# Mutating a minibinder against a RelE/ParE family toxin

The target is a type II toxin-antitoxin system RelE/ParE family toxin from Rhizobiaceae: MSAVLFHPRADGDQDEIYRWTVANWGEGKAAAYITGLHAHLERLAQLPGLWRPLSRRLTVLIETDEPIYVSRYRMHYVFFRRLHEGRLGVLRLIDVRRDMPRKLRRELIQMARDPLQ

The starting design is a 94-residue minibinder: DEEENDKALMALIDNYLFAIIEVDEDDEESIKEIVEEFADIVKNKLFHKLSKDIQKIAKEFLRKVEEKKDSGSGEELFEVFNEFMAKVQEKLFQ

This is the structural model for those sequences.
């Protein structure tokens, strides 16, 4: 049983990361990136005391009642929540090289409106 | 050590990015203040502790902030911040 679950949108984010990395760096690098991402998430799931919540101000802006947490894995922010039984639910994987605070804010609002069950 | 200081810079970048997205997008003055505050910390507290490769990136960032602080828009200063973030990330994680 996995300590980590992915929202369908986060599965799509992983597919996008894989395809982009294959196109630019080859399948070996893409597989390593995804494997490392999963290893990072498994370690994170074992250490809930290290989970960094989004600020109170930002949680109000994205209109969510449940804590959302963020972690960096290399070139991506991982946004996640606590699930039942202490499992880690990945909501989105967002490439931090993207411009514009408006785009990131919109992504977070959409993320909050599509919760993982 | 330089690797830990470079990672501390990345954590600071992350904090300031989230501070920027918390303000209204039309609040040009707050965005400028946040970027200028970040630049001041980089310049006065971190610069000499960073690896030489990161120092080169930071030097260009600091030059651009200085160039735009009086006449630049909040959007222009955010673009300078974002360019810095992207270059640091690329250097540290590629």
């Amino acid at each position: 049983m996995s300590a980590v679950l992915f929202h369908p949108r986060a599965d799509g984010d992983q597919d996008e990361i894989y395809r982009w990395t294959v196109a630019n760096w080859g399948e070996g690098k893409a597989a390593a990136y995804i494997t490392g991402l999963h290893a990072h998430l498994e370690r994170l799931a074992q250490l809930p005391g290290l989970w960094r919540p989004l600020s109170r101000r930002l949680t109000v802006l994205i209109e969510t009642d449940e804590p959302i947490y963020v972690s960096r894995y290399r070139m991506h922010y991982v946004f996640f929540r606590r699930l039942h039984e202490g499992r880690l639910g990945v909501l989105r994987l967002i490439d931090v090289r993207r411009d514009m605070p408006r785009k990131l804010r919109r992504e977070l609002i959409q993320m909050a409106r599509d919760p993982l069950q | 050590d330089e690797e830990e200081n470079d990672k501390a810079l990345m954590a600071l970048i992350d904090n300031y990015l989230f501070a920027i997205i918390e303000v209204d997008e039309d609040d040009e003055e707050s965005i400028k203040e946040i970027v200028e505050e970040f630049a001041d910390i980089v310049k006065n507290k971190l610069f000499h502790k960073l690896s030489k490769d990161i120092q080169k990136i930071a030097k260009e960032f600091l030059r651009k902030v200085e160039e735009k602080k009086d006449s630049g828009s909040g959007e222009e200063l955010f673009e300078v911040f974002n360019e810095f973030m992207a270059k640091v990330q690329e250097k540290l994680f590629q």

The site spans the target's strands (V70, R72, Y77, F79), loops (R52, S55, R74, M75, M100) and helices (L58, P101, R102, L104, R105), mixing hydrophobic side chains with arginines. The binder meets it with helix 1, the following loop and helix 4.

All structures and binding effects here are computed, not measured. Each round is compared with the parent sequence, the best design up to that point.

## Round 1: E to Y at position 22

Q: In binder helix 1, E22 hydrogen-bonds to target S55 and lies against R57 and L58. What happens with Y?

A: The mutation is predicted to be damaging and is dropped. The model cannot place the variant reliably, so its contacts are unknown. A bulky ring may be a poor substitute for a carboxylate beside the serine.

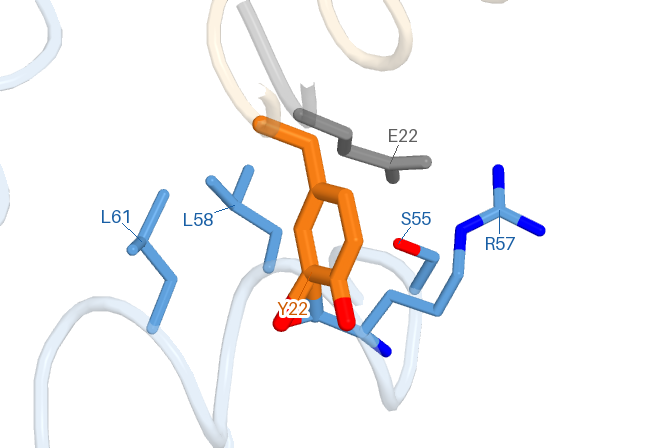
E to Y at position 22 near target S55, R57 and L58, with the old side chain gray, the new one orange and target residues blue. In every panel, a dashed line is a polar contact in that particular model; the description keeps to bonds found in a majority of the models.

## Round 2: D to R at position 14, E to K at position 22

Q: Binder D14, in helix 1, forms a salt bridge with target R72 and a hydrogen bond with Y77, while E22 bonds to S55. What if both charges are reversed?

A: By the model, this variant is less likely to bind, and it is set aside. No dependable pose emerges. Both new positive charges could be repelled by target arginines, but their effects cannot be separated.

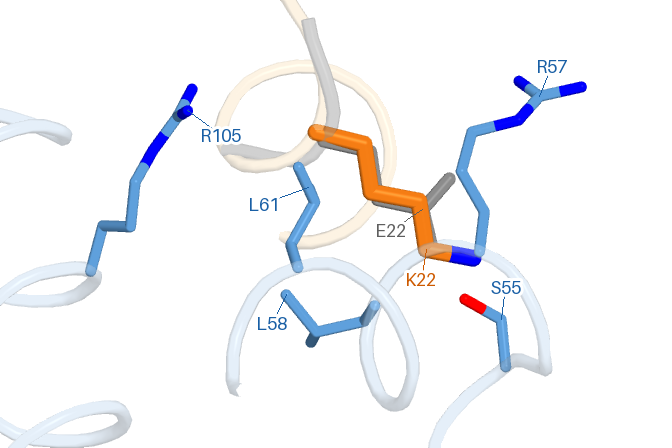
E to K at position 22, overlaid on the earlier pose, near target S55, R57 and L58.

## Round 3: F to L at position 18

Q: Binder F18, in helix 1, rests on target V70, Y77 and F79. How does L fare?

A: Leucine is predicted to be damaging, so F stays. The binding geometry is uncertain. Though still hydrophobic, leucine may lack the broad, flat face that suits this partly aromatic patch.

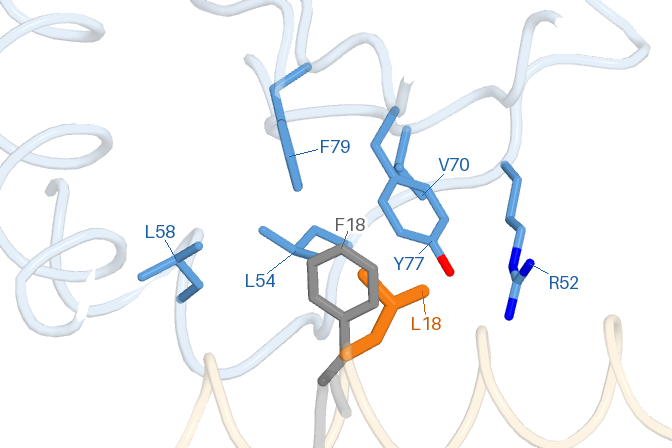
F to L at position 18, with target V70, Y77 and F79.

## Round 4: E to D at position 25, E to L at position 75

Q: E25, in the binder loop, makes a salt bridge with target R102, which E75 in helix 4 only grazes. What do D25 and L75 do together?

A: The pair is predicted to be tolerated, without gain, and the parent sequence stands. D25 pairs with both target R102 and R105, while L75 just brushes M100. The added salt bridge may be worth little if it is exposed to water.

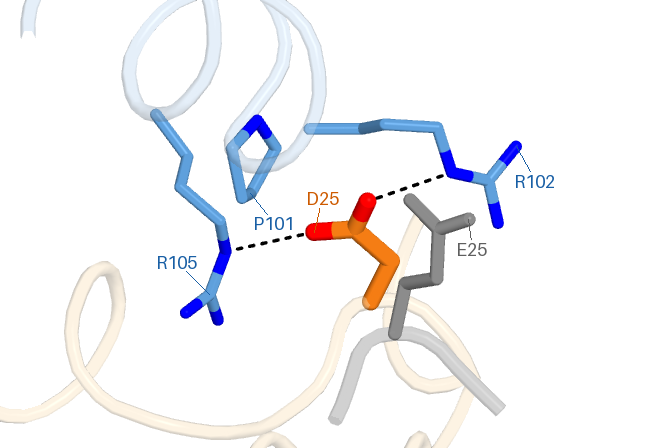
E to D at position 25, with target P101, R102 and R105.

## Round 5: E to M at position 22

Q: Binder E22 touches target L58 as well as bonding to S55. What follows from a flexible, hydrophobic M?

A: The model makes this variant less likely to bind and finds no trustworthy pose; E is retained. Since both M and Y do worse, glutamate's charge or hydrogen bonding probably matters more than hydrophobic contact here.

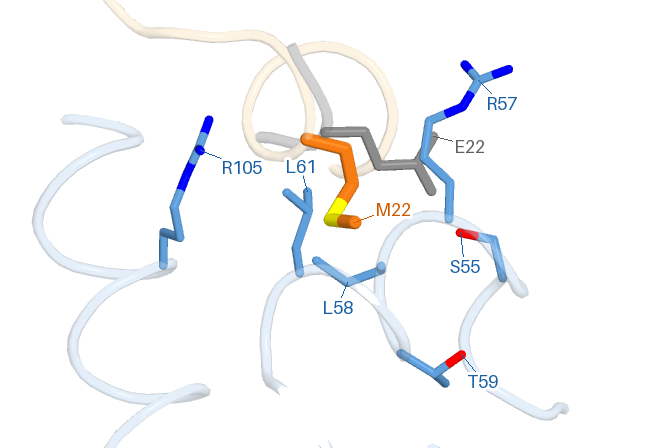
E to M at position 22, overlaid on the earlier pose, near target S55, R57 and L58.

## Round 6: E to R at position 22, N to S at position 82

Q: Binder E22 sits by target S55 and R57, and N82 in helix 4 skims the target from V96 to D99. What is the effect of R22 with S82?

A: The combination is predicted to be damaging and is discarded. Its placement is unresolved. Losing E22 would be explanation enough, given rounds 1 and 5, although S82 may contribute.

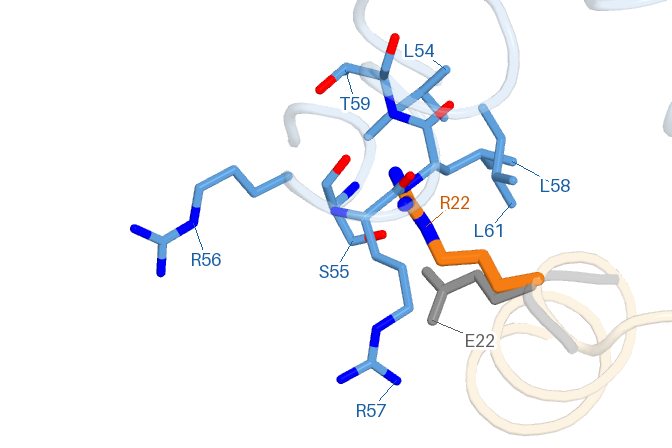
E to R at position 22, overlaid on the earlier pose, near target S55, R57 and L58.

## Round 7: Q to D at position 89

Q: Q89, in binder helix 4, leans on target M75. What does D do in its place?

A: It is predicted to be strongly advantageous, and the variant becomes the parent sequence. D89 still touches M75 and now forms a salt bridge with target R74. The binder shifts: F18 gains target R52 and S71 but leaves F79, I21 reaches V70, and D14 loses Y77. The charge pair plausibly anchors helix 4, though the new seating may share the credit.

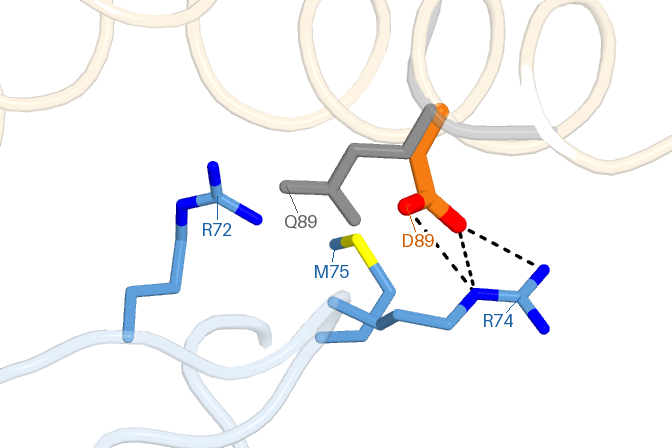
Q to D at position 89, with the old binder overlaid on the new pose, near target R72, R74 and M75.

## Round 8: F to P at position 18

Q: Binder F18 now contacts target R52, V70, S71 and Y77. How does P fare here?

A: The variant is far less likely to bind, by the model, and is rejected. Of those contacts, P18 keeps only V70. The pose moves, separating binder I21 from target L104 and E22 from L58. Proline removes the aromatic surface and probably distorts helix 1 as well.

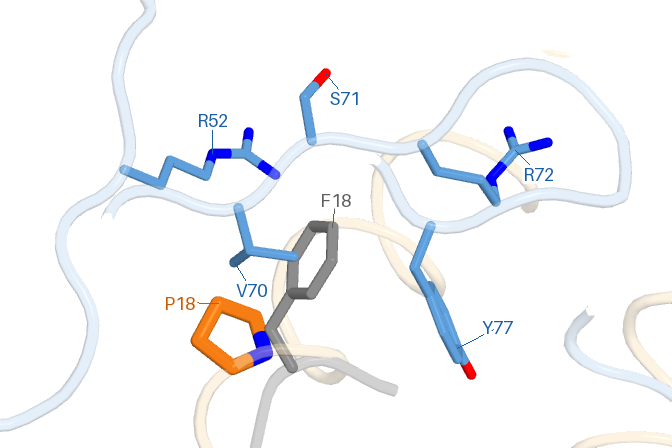
F to P at position 18, with target R52, V70, S71 and Y77.

## Round 9: M to Q at position 10

Q: M10, in binder helix 1, lies against target R72. What changes with Q?

A: Glutamine is predicted to be advantageous and joins the parent sequence. Q10 hydrogen-bonds to R72, while binder I21 loses contact with target V70. An amide can accept a hydrogen bond from arginine's charged tip, which likely suits this spot better than methionine's nonpolar contact.

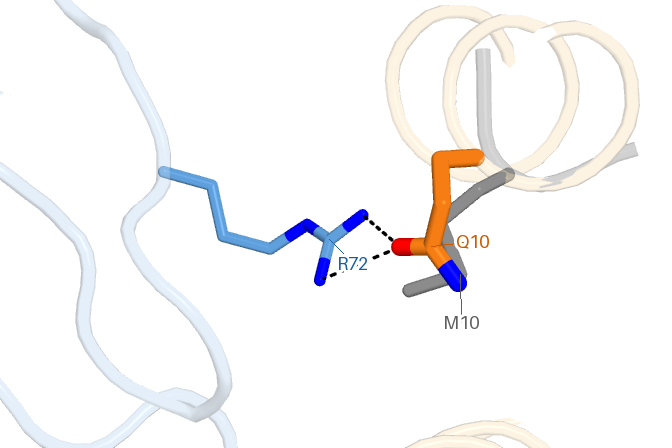
M to Q at position 10, with target R72.

## Round 10: F to Y at position 93

Q: F93, near the end of binder helix 4, rests against target R74. What does Y's added hydroxyl do?

A: The mutation is predicted to be tolerated but brings no advantage, so it is not adopted. Y93 lies on R74 too. Either ring can presumably offer a flat face to the arginine.

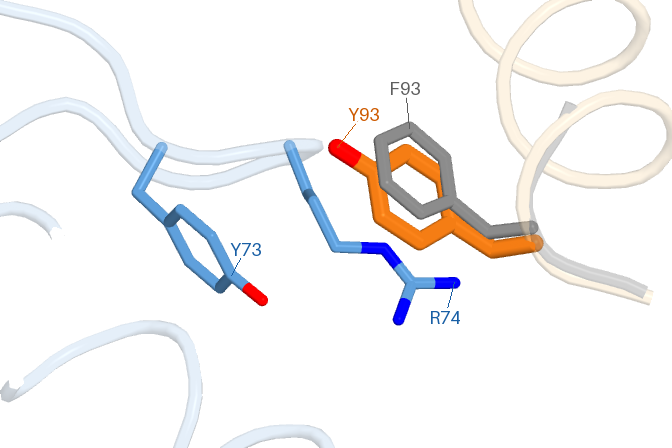
F to Y at position 93, with target Y73 and R74.

## Round 11: N to Y at position 82

Q: Binder N82 now touches target R97. How does the larger Y fare?

A: By the model, the variant is about as likely to bind, and the parent sequence is unchanged. Y82 reaches target M75, V96 and R97, and binder E25 gains a salt bridge with R105. Binder M85 loses target V96, however, so the ring may partly be replacing a neighbour's contact.

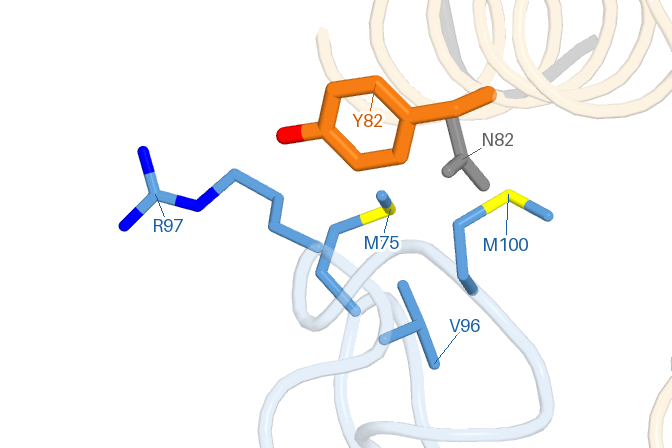
N to Y at position 82, with target M75, V96 and R97.

## Round 12: E to D at position 79, F to Y at position 93

Q: In binder helix 4, E79 has no consistent partner on the target, and F93 touches R74. What comes of D79 with Y93?

A: The predicted effect is neutral, and this pair is not kept. D79 also lacks a stable partner, and Y93 stays on R74. Binder D26 loses its salt bridge with target R102 at no evident cost.

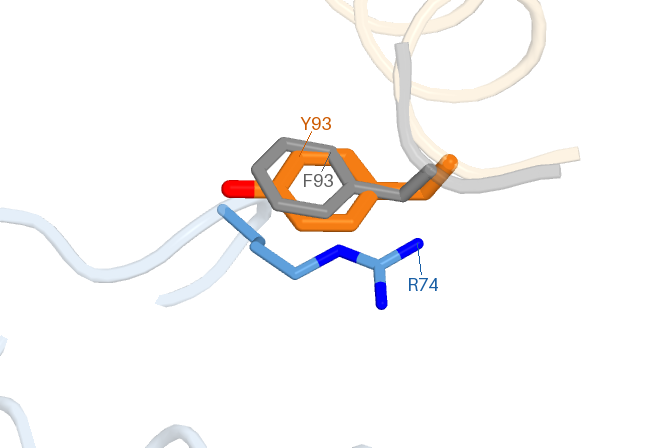
F to Y at position 93, with target R74.

## Round 13: E to P at position 25, F to Y at position 93

Q: Binder E25 lies against target R102, and F93 against R74. What happens with P25 and Y93?

A: This variant is more likely to bind, by the model, and both mutations enter the parent sequence. P25 nestles against target P101, R102 and R105, while Y93 keeps R74. Binder E79 also gains target M100, and M85 gains R72. Because Y93 alone was neutral, proline is the probable source of the gain, perhaps by stiffening the loop in a shape that fits the target helix. It is not tested alone.

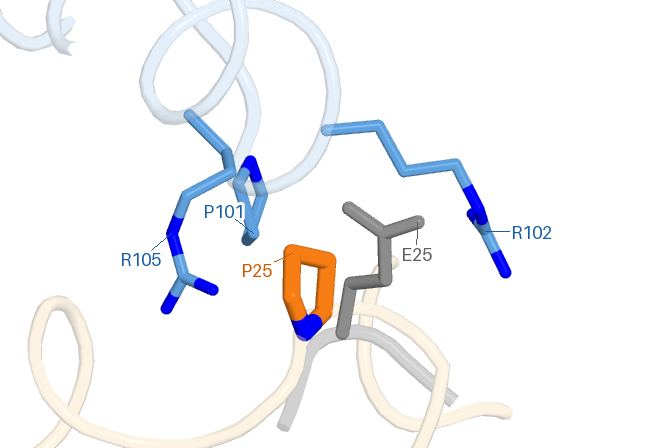
E to P at position 25, with target P101, R102 and R105.

## Round 14: Y to E at position 93

Q: Binder Y93 rests on the positively charged target R74. What does a negative E do there?

A: It is predicted to be severely damaging, so Y stays. E93 forms a salt bridge with R74 but loses the ring's packing. Binder D89 gives up its own packing on R74 and gains a salt bridge with target R72, while Q10 loses its hydrogen bond and D14 its packing there. The extra acid seems to disturb an existing network around the two arginines.

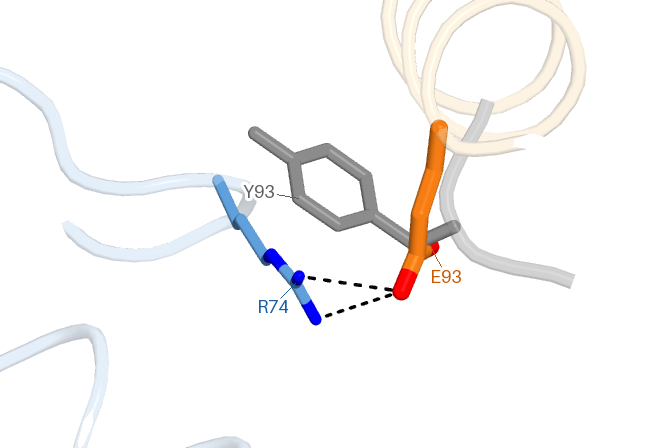
Y to E at position 93, with target R74.

## Round 15: F to W at position 18

Q: Binder F18 is surrounded by target R52, V70, S71, R72 and Y77. What happens with the larger W?

A: The model predicts heavy damage, and F is retained. W18 reaches target L54 and L58 but leaves S71 and R72. The hydrogen bonds from binder Q10 to R72 and from N15 to R52 disappear, as does I21's contact with target F79. The bigger ring probably cannot fit without displacing its neighbours.

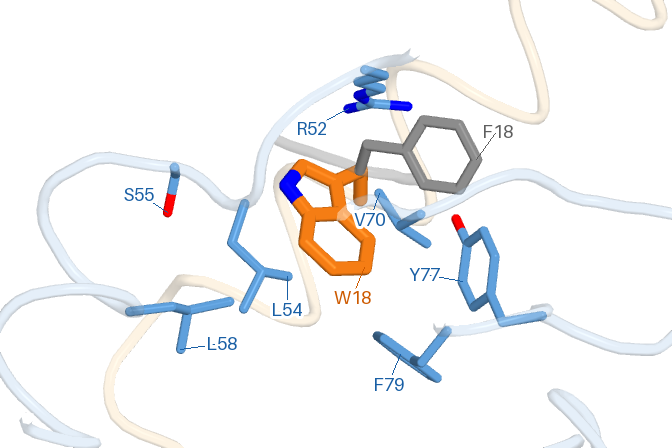
F to W at position 18, with target R52, L54, L58, V70 and Y77.

## Round 16: E to D at position 75

Q: Binder E75 now contacts target M100. How does the shorter D fare?

A: Aspartate is predicted to be tolerated, with no benefit, and the parent sequence stands. D75 keeps M100 and adds a salt bridge with target R102. Binder acids already lie near that arginine, so another may add little.

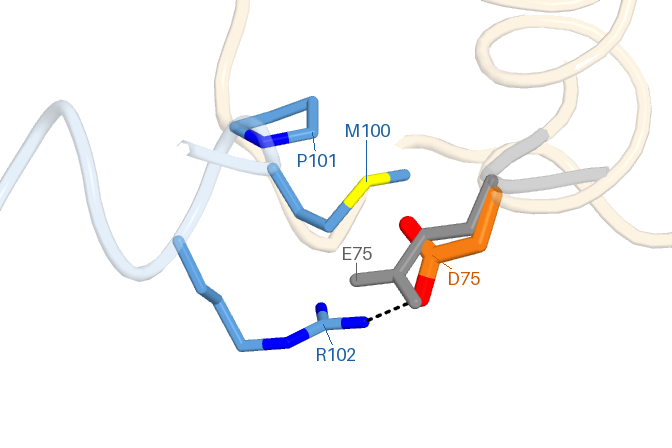
E to D at position 75, with target M100, P101 and R102.

## Round 17: F to A at position 18

Q: Binder F18 spans the target from R52 to the strand residues V70, S71, R72 and Y77. What does the small A do?

A: Binding becomes far less likely, by the model, and the mutation is dropped. A18 touches only R52, and binder E79, N82 and M85 in helix 4 lose contacts too. Alanine favors helices, so the missing ring is the likely cause.

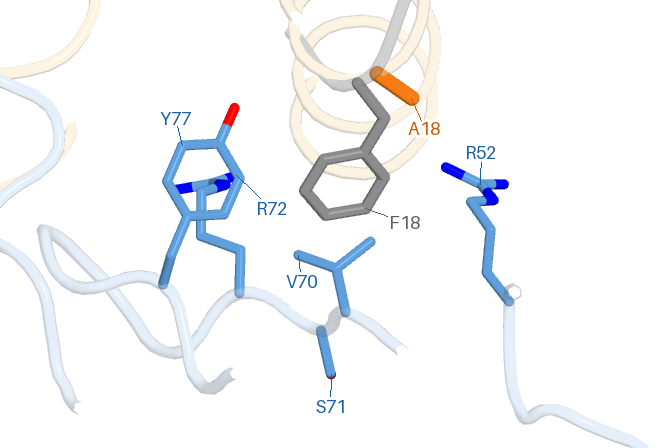
F to A at position 18, with target R52, V70, S71, R72 and Y77.

## Round 18: E to D at position 79, Y to E at position 93

Q: Binder E79 touches target M100, and Y93 touches R74. What follows from D79 with E93?

A: Together they are predicted to be very damaging and are not kept. D79 loses M100, as does binder F78. E93 touches R74 and forms a salt bridge with it, but the contacts around target R72 rearrange much as in round 14. E93 alone caused a large predicted loss, so it probably accounts for most of this one.

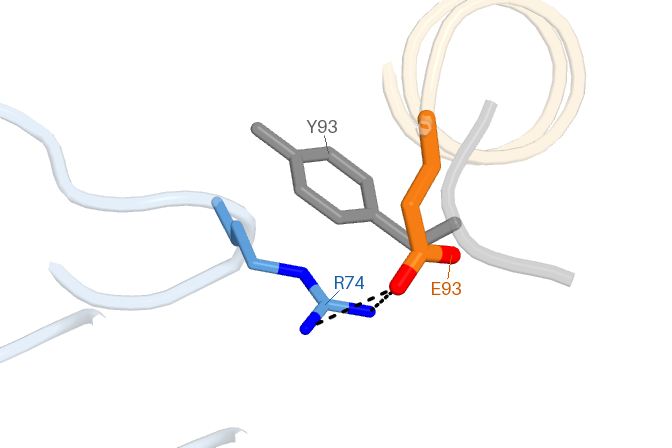
Y to E at position 93, with target R74.

## The best design

The design from round 13 is the best overall and, by the model, far more likely to bind than the start. It carries M to Q at position 10, E to P at position 25, Q to D at position 89 and F to Y at position 93.

Its sequence is: DEEENDKALQALIDNYLFAIIEVDPDDEESIKEIVEEFADIVKNKLFHKLSKDIQKIAKEFLRKVEEKKDSGSGEELFEVFNEFMAKVDEKLYQ

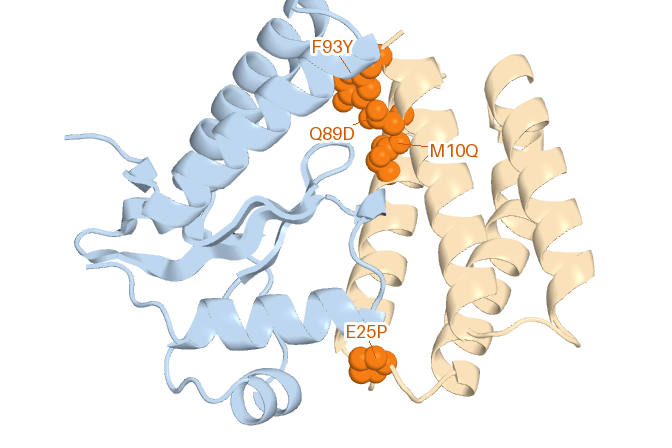
The final complex, with the target pale blue, the binder pale orange and the side chains that differ from the start as orange spheres.

## What this target wants

On binder helix 1, the predictions favor F at position 18, against target V70 and Y77; smaller, larger and helix-breaking replacements all fare worse. They favor E22 beside target S55, and Q10 as a hydrogen-bond partner for R72, where D14 supplies a salt bridge. Binder L17, I21 and F78 provide further hydrophobic contact in the model, though none is mutated.

In the binder loop, P25 against target P101, R102 and R105 appears helpful. On helix 4, the predictions favor D89 paired with target R74, backed by an aromatic F or Y at position 93. Positions 75, 79 and 82 look more permissive.

The predictions argue against replacing F18 or E22, trading the ring at position 93 for an acid, and probably adding positive charge near the target's arginines. Extra salt bridges do not reliably improve predicted binding: an acid seems to help where it complements the surrounding contacts and to hurt where it disrupts them.